Scientist: A tryptophan, with its broad flat ring, sits on a strand of our target, a BrnT family toxin from a Chloroflexota bacterium. The starting design is an 86-residue minibinder.

The target sequence is: MSRYDWDQEKARVNLAKHGVSFEDAETVPGSGLARWAPDPLGHNDSARFVITGYSARGVLLVVVTSEHGPRPRIISARRATKREQHAYEARP

The starting binder is: MIIELPGLRIEPFITFVQDRKLWALEVKYRGMIYRIFVDEDGNVMVYSREPGGLAKKIRLSELPEDLRKKVIEVYKEVFGIEVEDQ

The predicted pose of the binder on its target:
């Protein structure tokens, strides 16, 4: 059962632009290894996160979510860059 | 490195958003999930979440007292960052 909502038109545009479905993206936040960061564009009134992690299909994704409505929403999703992958794999 | 004690799990990590570095803790504490972030300017952001629920932004002072003290200790010991105890 899907845990995330999204706008169907945004999902279609995202798939065309980035080659990433929101169905695959929604598998990232619950993966257990996902790294969350607050999104600077999500100021005072909403929790917006940038979530980096491997999807169920094995692709490292960067997923932006918004948590100001009754359910969390996917705003966008794309593949991580090489720099982002390196940062994801870096540990203290 | 994961810090694990009875009823408490803390995973420190470094993450980036739009080239901004964040020192982060993911915390599981007595059934709650907390995410703490410190940026390069020393700003502290704290989020609390019930499992299956939505994240709420809270202040560091709103953490349970024992967790807050442990969080401050972990930032110092793992990242070398002094986080002000309110």
């Amino acid at each position: 059962m899907s845990r995330y909502d999204w706008d169907q038109e945004k999902a279609r545009v995202n798939l065309a632009k980035h080659g990433v479905s929101f169905e695959d993206a929604e598998t990232v936040p619950g993966s257990g290894l996902a790294r969350w960061a607050p999104d600077p564009l999500g100021h005072n009134d909403s929790a917006r996160f940038v979530i980096t992690g491997y999807s169920a299909r094995g692709v490292l994704l960067v997923v932006v979510t918004s948590e100001h409505g009754p359910r969390p929403r996917i705003i966008s999703a794309r593949r991580a860059t090489k720099r982002e992958q390196h940062a994801y794999e870096a540990r203290p | 490195m994961i810090i694990e004690l009875p009823g408490l799990r803390i995973e420190p990590f470094i993450t980036f958003v739009q080239d901004r570095k964040l020192w982060a803790l993911e915390v599981k504490y007595r059934g709650m999930i907390y995410r703490i972030f410190v940026d390069e300017d020393g700003n502290v952001m704290v989020y609390s979440r019930e499992p299956g629920g939505l994240a709420k932004k809270i202040r560091l002072s709103e953490l349970p007292e024992d967790l807050r003290k442990k969080v401050i200790e972990v930032y110092k010991e793992v990242f070398g960052i002094e986080v002000e105890d309110q």

Colleague: Every structure and outcome here is a computed prediction, with nothing measured at the bench. Each step edits the template, meaning the best design so far, and is compared with it. The starting design has no reliably predicted position on the target.

Scientist: The first step is Met32Ile/Phe37Ala, both on the binder's fourth strand. Is predicted binding stronger or weaker?

Colleague: Stronger, and this becomes the template. The binder's Ala37 rests against the target's Pro38, while Ile32 makes no consistent contact. Removing a bulky ring may let the strand approach the target, but with simultaneous edits and no dependable earlier pose, neither can take the credit.

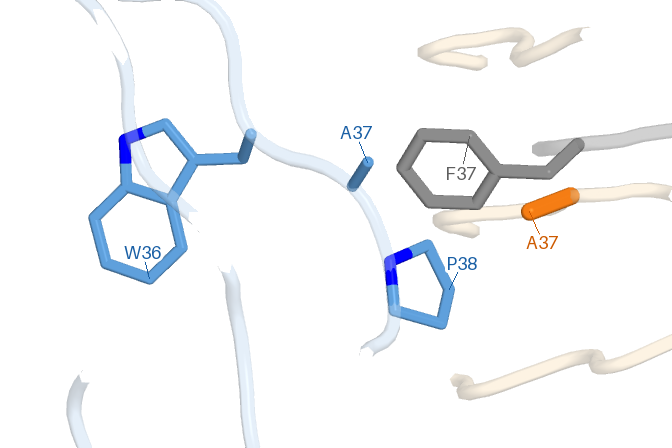
Phe37Ala near the target's Trp36, Ala37 and Pro38, with the old side chain in gray, the new one in orange and target residues in blue. Dashes in these pictures mark polar contacts in a single prediction; the text counts only contacts that most of the models share.

Scientist: What does Arg35His, on the same binder strand, do to binding?

Colleague: It strengthens predicted binding and is carried forward. Histidine lies against the target's Trp36, Pro38 and Phe49, just as arginine did. Elsewhere, the binder's Arg49 gains contact with Trp36 and its Leu54 with the target's Glu67, while its Phe16 leaves the target's Glu84. A compact ring may suit this patch of aromatics and proline better than a long, charged side chain, letting its neighbors settle in.

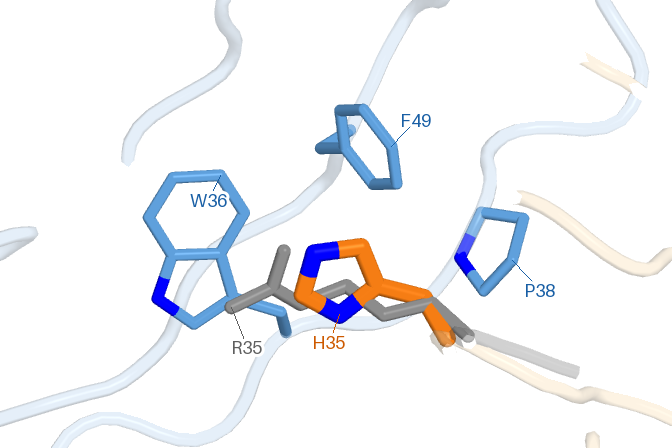
Arg35His with the target's Trp36, Pro38 and Phe49.

Scientist: Should I expect Arg59Ser, in a binder loop, to boost binding?

Colleague: No, expect no real change, so the template stays. Neither side chain holds a contact with the target, which probably explains it. A backbone hydrogen bond appears between the binder's Met1 and the target's Pro92, without evident benefit.

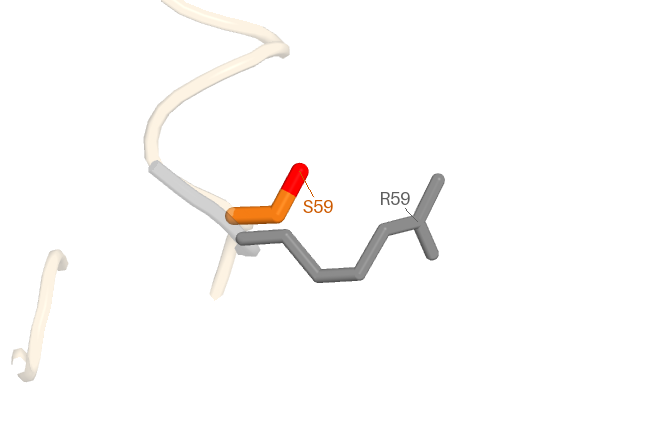
Arg59Ser, with no target residue near enough to draw.

Scientist: Could Met45Thr, on the binder's fifth strand, give it a tighter hold?

Colleague: No, the modelled hold stays similar, and we keep methionine. It spans the target's Pro38 and Pro40, whereas the shorter threonine reaches only Pro38. The binder's Arg49 also slips off the target's Trp36. Both of those lost contacts seem dispensable here.

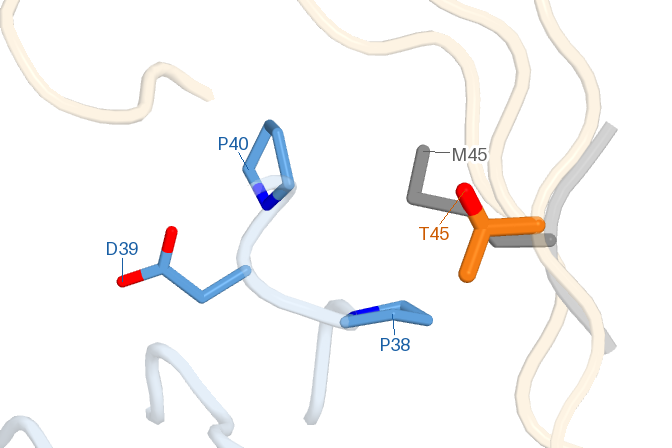
Met45Thr with the target's Pro38, Asp39 and Pro40.

Scientist: Which word fits binding with Ile36Val, on the binder's fourth strand: stronger or weaker?

Colleague: Neither; the prediction is about equal, and isoleucine stays. Neither residue engages the target. Side chains alternate between the faces of a strand, so this one probably points away from the surface that the binder's His35 and Ala37 touch.

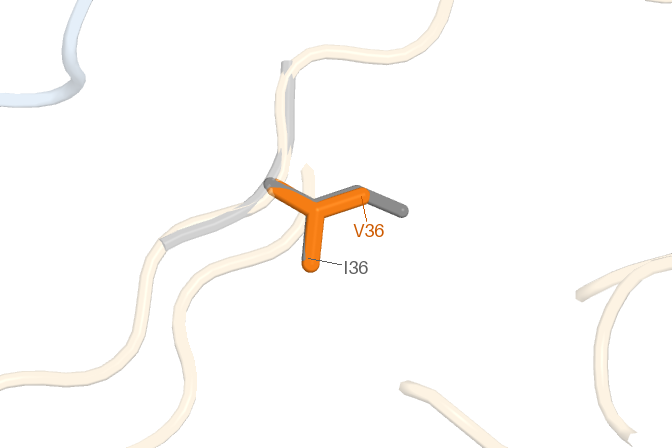
Ile36Val, with no target residue in drawing range.

Scientist: What happens to binding with Glu26Ile/Arg49Ser, on the binder's third and fifth strands?

Colleague: Predicted binding weakens sharply, and the pair is dropped. Glu26 only grazed the target's Trp36, and isoleucine leans on the target's Arg35 instead. The binder's Arg49 lay against Trp36 and formed a salt bridge, a pairing of opposite charges, with the target's Glu67. Serine does neither. That loss is a plausible cause, though trading an acid for a hydrophobic residue near the target's arginine could also hurt.

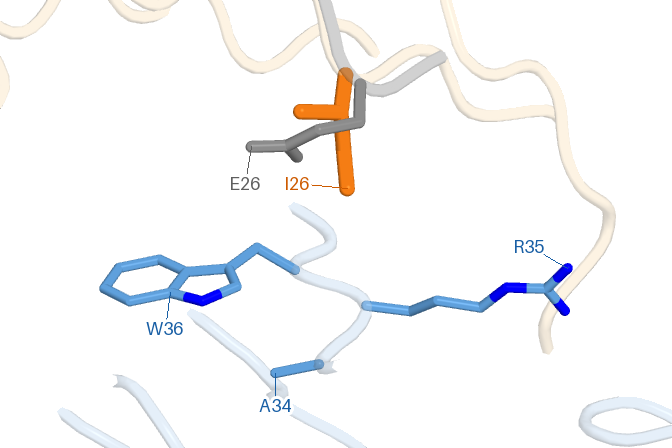
Glu26Ile with the target's Ala34, Arg35 and Trp36.

Scientist: Is Val78Ala, in the binder's helix, likely to boost binding?

Colleague: No, expect much the same, and the template is unchanged. Valine sits against Pro92, the target's last residue, which alanine only brushes. The binder's Pro12 picks up contact with that proline, perhaps making up the difference.

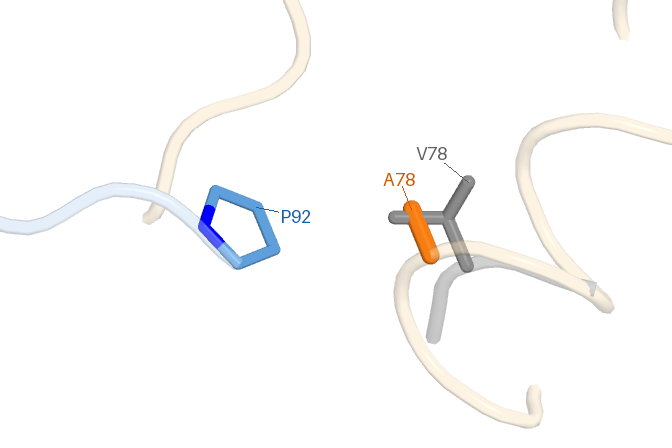
Val78Ala with the target's Pro92.

Scientist: Could Phe13Gln/Ala55Asn, on the binder's second strand and in a loop, tighten its hold?

Colleague: No, the predicted hold is far looser, so neither is kept. Gln13 retains phenylalanine's contact with the target's Arg35 and adds a hydrogen bond to the backbone of its Trp36. Asn55 retains alanine's contact with the target's Phe49 and its backbone hydrogen bond to the target's Glu67, adding packing and hydrogen bonding to that glutamate.

However, the binder's Arg49 loses both Trp36 and its salt bridge, and its Phe16 leaves the target's Ala87. The new bonds may come at the expense of a better arrangement, though this step cannot separate the edits.

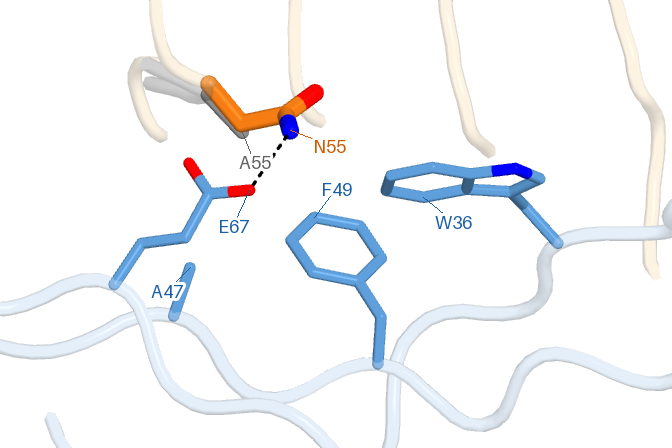
Ala55Asn with the target's Trp36, Ala47, Phe49 and Glu67.

Scientist: Take Met1Trp/His35Val, at the binder's N-terminus and on its fourth strand. Stronger or weaker?

Colleague: Much weaker in the prediction, and the template stands. Met1 skimmed the target's Arg91 and Pro92. Tryptophan settles onto Pro92, while the binder's Val78 and Phe79 both lose it, so the large ring may displace the helix. Val35 touches the target's Trp36, Pro38 and Phe49 as histidine did, but lacks its flat, polar ring. Either edit could be responsible.

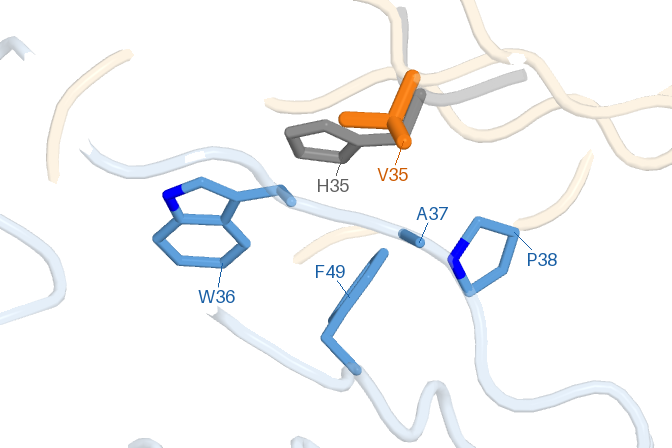
His35Val with the target's Trp36, Ala37, Pro38 and Phe49.

Scientist: What does Arg49Gln in the binder do to binding?

Colleague: It weakens predicted binding, so arginine stays. Glutamine still lies against the target's Trp36, but has no charge to pair with its Glu67. The binder's His35 also loses the target's Pro38, and its Phe16 loses the target's Ala87. New contacts do not compensate: binder Arg20 meets target Leu41, and binder Glu26 meets target Arg35 and hydrogen bonds to the Trp36 backbone. Since this edit comes alone, it suggests that the salt bridge matters, consistent with the serine variant.

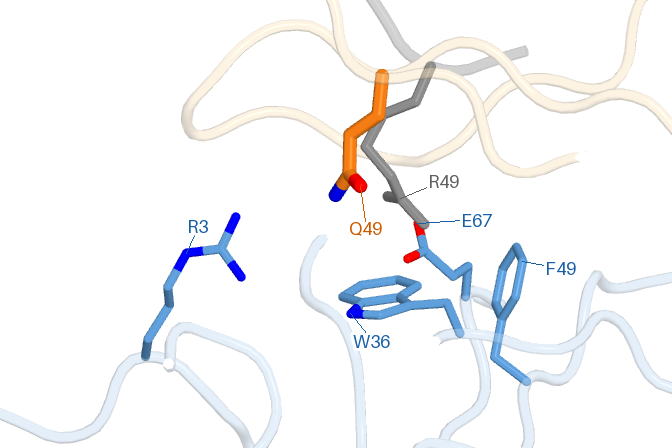
Arg49Gln with the target's Arg3, Trp36, Phe49 and Glu67.

Scientist: Should I expect a boost from Tyr47Trp, on the binder's fifth strand?

Colleague: No, expect no notable change, and tyrosine remains. Both side chains cover the target's Pro38, Ala47 and Phe49. This hydrophobic surface seems to accept either aromatic, and the larger one finds no new partner.

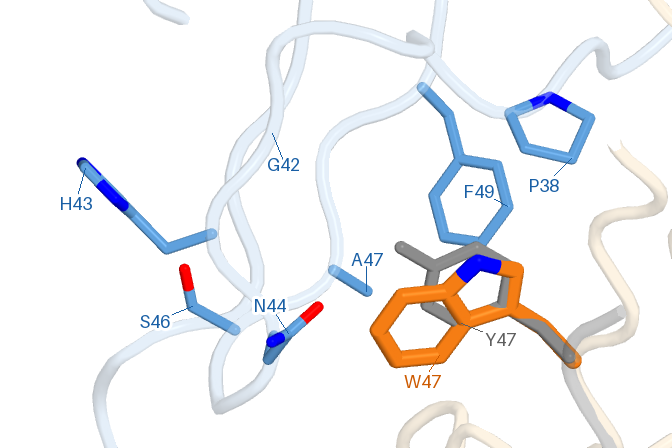
Tyr47Trp with the target's Pro38, Gly42, His43, Asn44, Ser46, Ala47 and Phe49.

Scientist: Could His35Ile/Arg49Glu give the binder a tighter hold?

Colleague: No, a much looser one is predicted, and both are discarded. Ile35 keeps histidine's partners on the target, Trp36, Pro38 and Phe49, and adds the target's Ala37. Glu49 loses both the Trp36 contact and the salt bridge. An acid is probably repelled by the target's Glu67, which fits the other replacements of this arginine, although the isoleucine may share the blame.

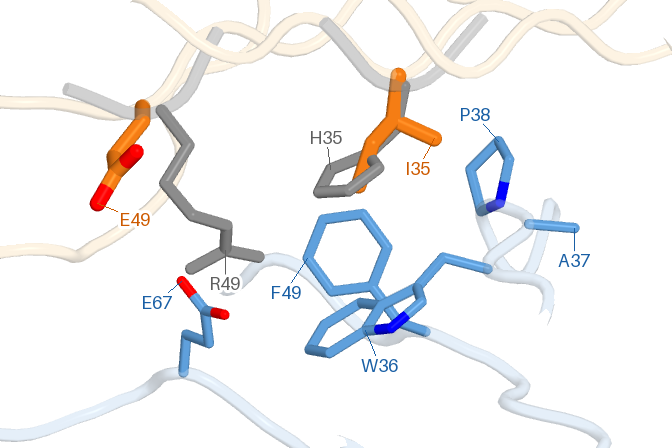
His35Ile/Arg49Glu with the target's Trp36, Ala37, Pro38, Phe49 and Glu67.

Scientist: And Phe13Asn, on the binder's second strand: stronger or weaker?

Colleague: Neither; computed binding is about level, and phenylalanine stays. Asparagine also rests on the target's Arg35, so a ring appears unnecessary here. At the target's Pro92, the binder's Met1 gains a backbone hydrogen bond and its Pro12 moves in as its Val78 moves off. Binder Ala24 reaches target Ala37. The binder's Arg49 leaves the target's Trp36 but keeps its salt bridge, again suggesting that the charge pairing counts for more.

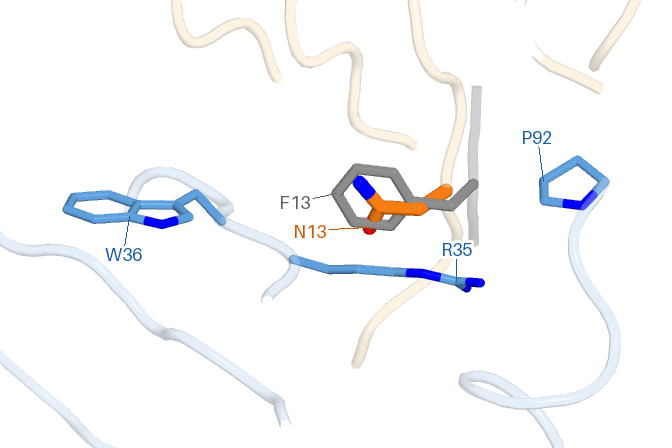
Phe13Asn with the target's Arg35, Trp36 and Pro92.

Scientist: How does Ile14Phe/Arg20Tyr, on the binder's second and third strands, affect binding?

Colleague: Predicted binding holds steady, and the template does too. Ile14 just reaches the target's Ala87, while phenylalanine sits against both Ala87 and Pro92. Neither arginine nor tyrosine at binder position 20 makes a lasting contact. The added packing near the target's tail brings no visible gain in this pair.

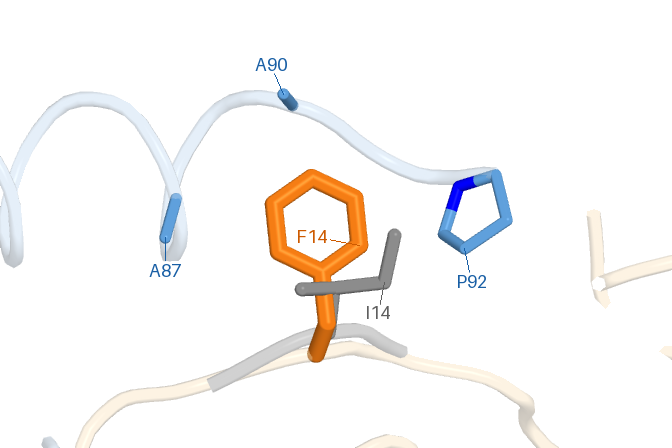
Ile14Phe with the target's Ala87, Ala90 and Pro92.

Scientist: Should I expect Phe16Leu, on the binder's second strand, to boost binding?

Colleague: Yes, a boost is predicted, and this becomes the template. Phenylalanine lay against Arg83 and Ala87 on the target's helix. Leucine keeps Arg83 and trades Ala87 for Glu84. Charged residues have nonpolar stems, and a smaller, branched side chain may nestle against them more comfortably than a rigid ring.

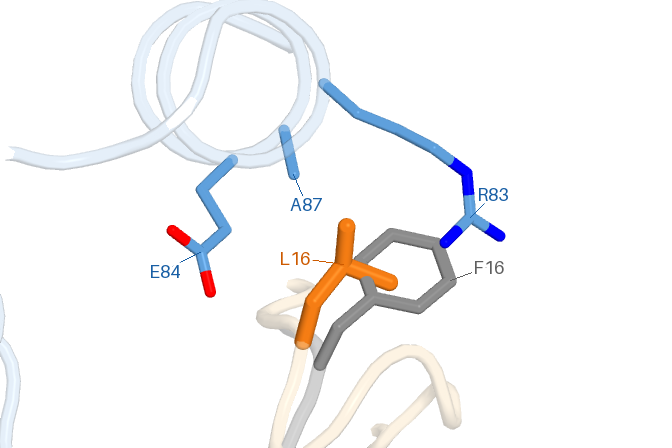
Phe16Leu with the target's Arg83, Glu84 and Ala87.

Scientist: Could Leu16Trp, at that same position, tighten the hold?

Colleague: No, the modelled hold is looser, so leucine stays. Tryptophan keeps the target's Arg83 and Glu84 and regains its Ala87. Binder Phe13 also gains target Ala37, and binder Val17 gains target Pro40. Those added contacts do not explain a decline. Since leucine outperforms both aromatics, I infer that a bulky ring fits this helix less well.

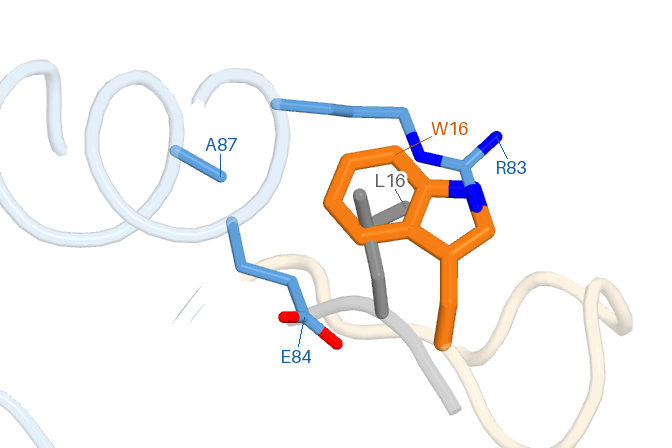
Leu16Trp with the target's Arg83, Glu84 and Ala87.

Scientist: With Ala55Asn alone in the binder's loop, is binding stronger or weaker?

Colleague: Weaker, by prediction, and alanine is retained. As before, asparagine keeps the contact with the target's Phe49 and the backbone bond to its Glu67, while adding packing and hydrogen bonding to Glu67. Binder Gly52 gains a backbone hydrogen bond to target Arg3. But the binder's Arg49 loses its salt bridge and its His35 loses the target's Pro38. The bridge breaks in both Asn55 variants, so asparagine probably competes with arginine for the glutamate.

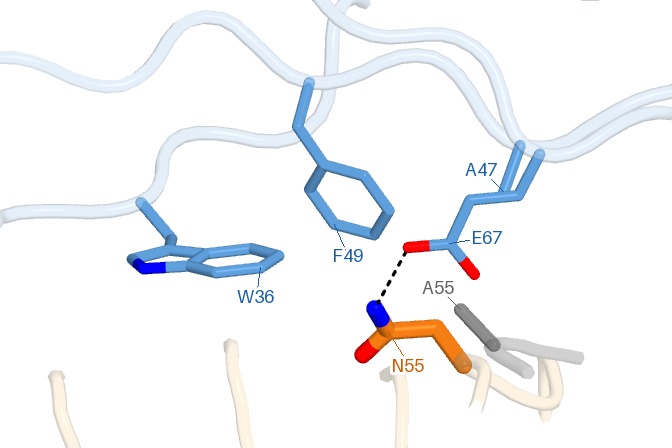
Ala55Asn with the target's Trp36, Ala47, Phe49 and Glu67.

Scientist: Which design comes out best overall?

Colleague: The one carrying Phe16Leu/Met32Ile/Arg35His/Phe37Ala. It is predicted to bind far better than the starting design, with a confidently modelled interface.

Its sequence is: MIIELPGLRIEPFITLVQDRKLWALEVKYRGIIYHIAVDEDGNVMVYSREPGGLAKKIRLSELPEDLRKKVIEVYKEVFGIEVEDQ

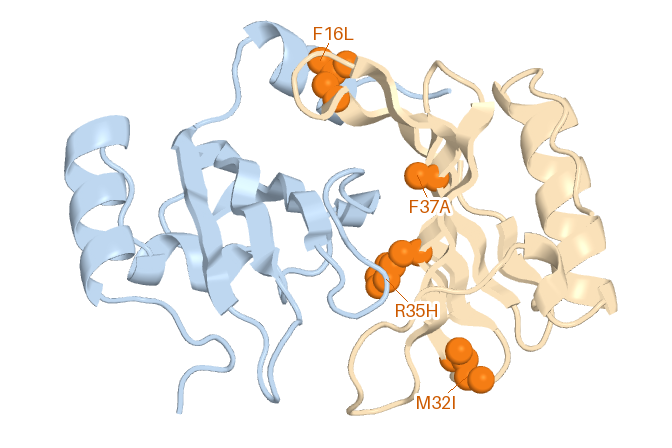
The final complex, with the target in pale blue, the binder in pale orange and side chains that differ from the start as orange spheres.

Scientist: So what does this target want from a binder?

Colleague: The predictions favor close cover of the target's Trp36, Pro38 and Phe49. The binder supplies it with histidine at 35, a small alanine at 37 and an aromatic at 47, with either methionine or threonine at 45. They favor arginine at binder position 49 to pair with the target's Glu67, and alanine at 55, whose backbone bonds to that glutamate without disturbing the pairing. Against the target's helix, they prefer leucine at binder position 16.

Around this core, binder Glu11 and Asp19 form salt bridges with target Arg35 and Arg83, respectively. Binder Val17 meets target Val50, binder Leu54 meets target Glu67 and Pro70, and binder Val78 and Phe79 meet target Pro92. Of these binder residues, only Val78 is varied, and it tolerates alanine.

The predictions argue against removing or reversing the charge at binder position 49, placing asparagine at 55, or putting a large ring at 16. Valine and isoleucine at 35 remain doubtful, since they appear only in pairs that fare poorly. Above all, avoid buying new contacts at the cost of the salt bridge to the target's Glu67.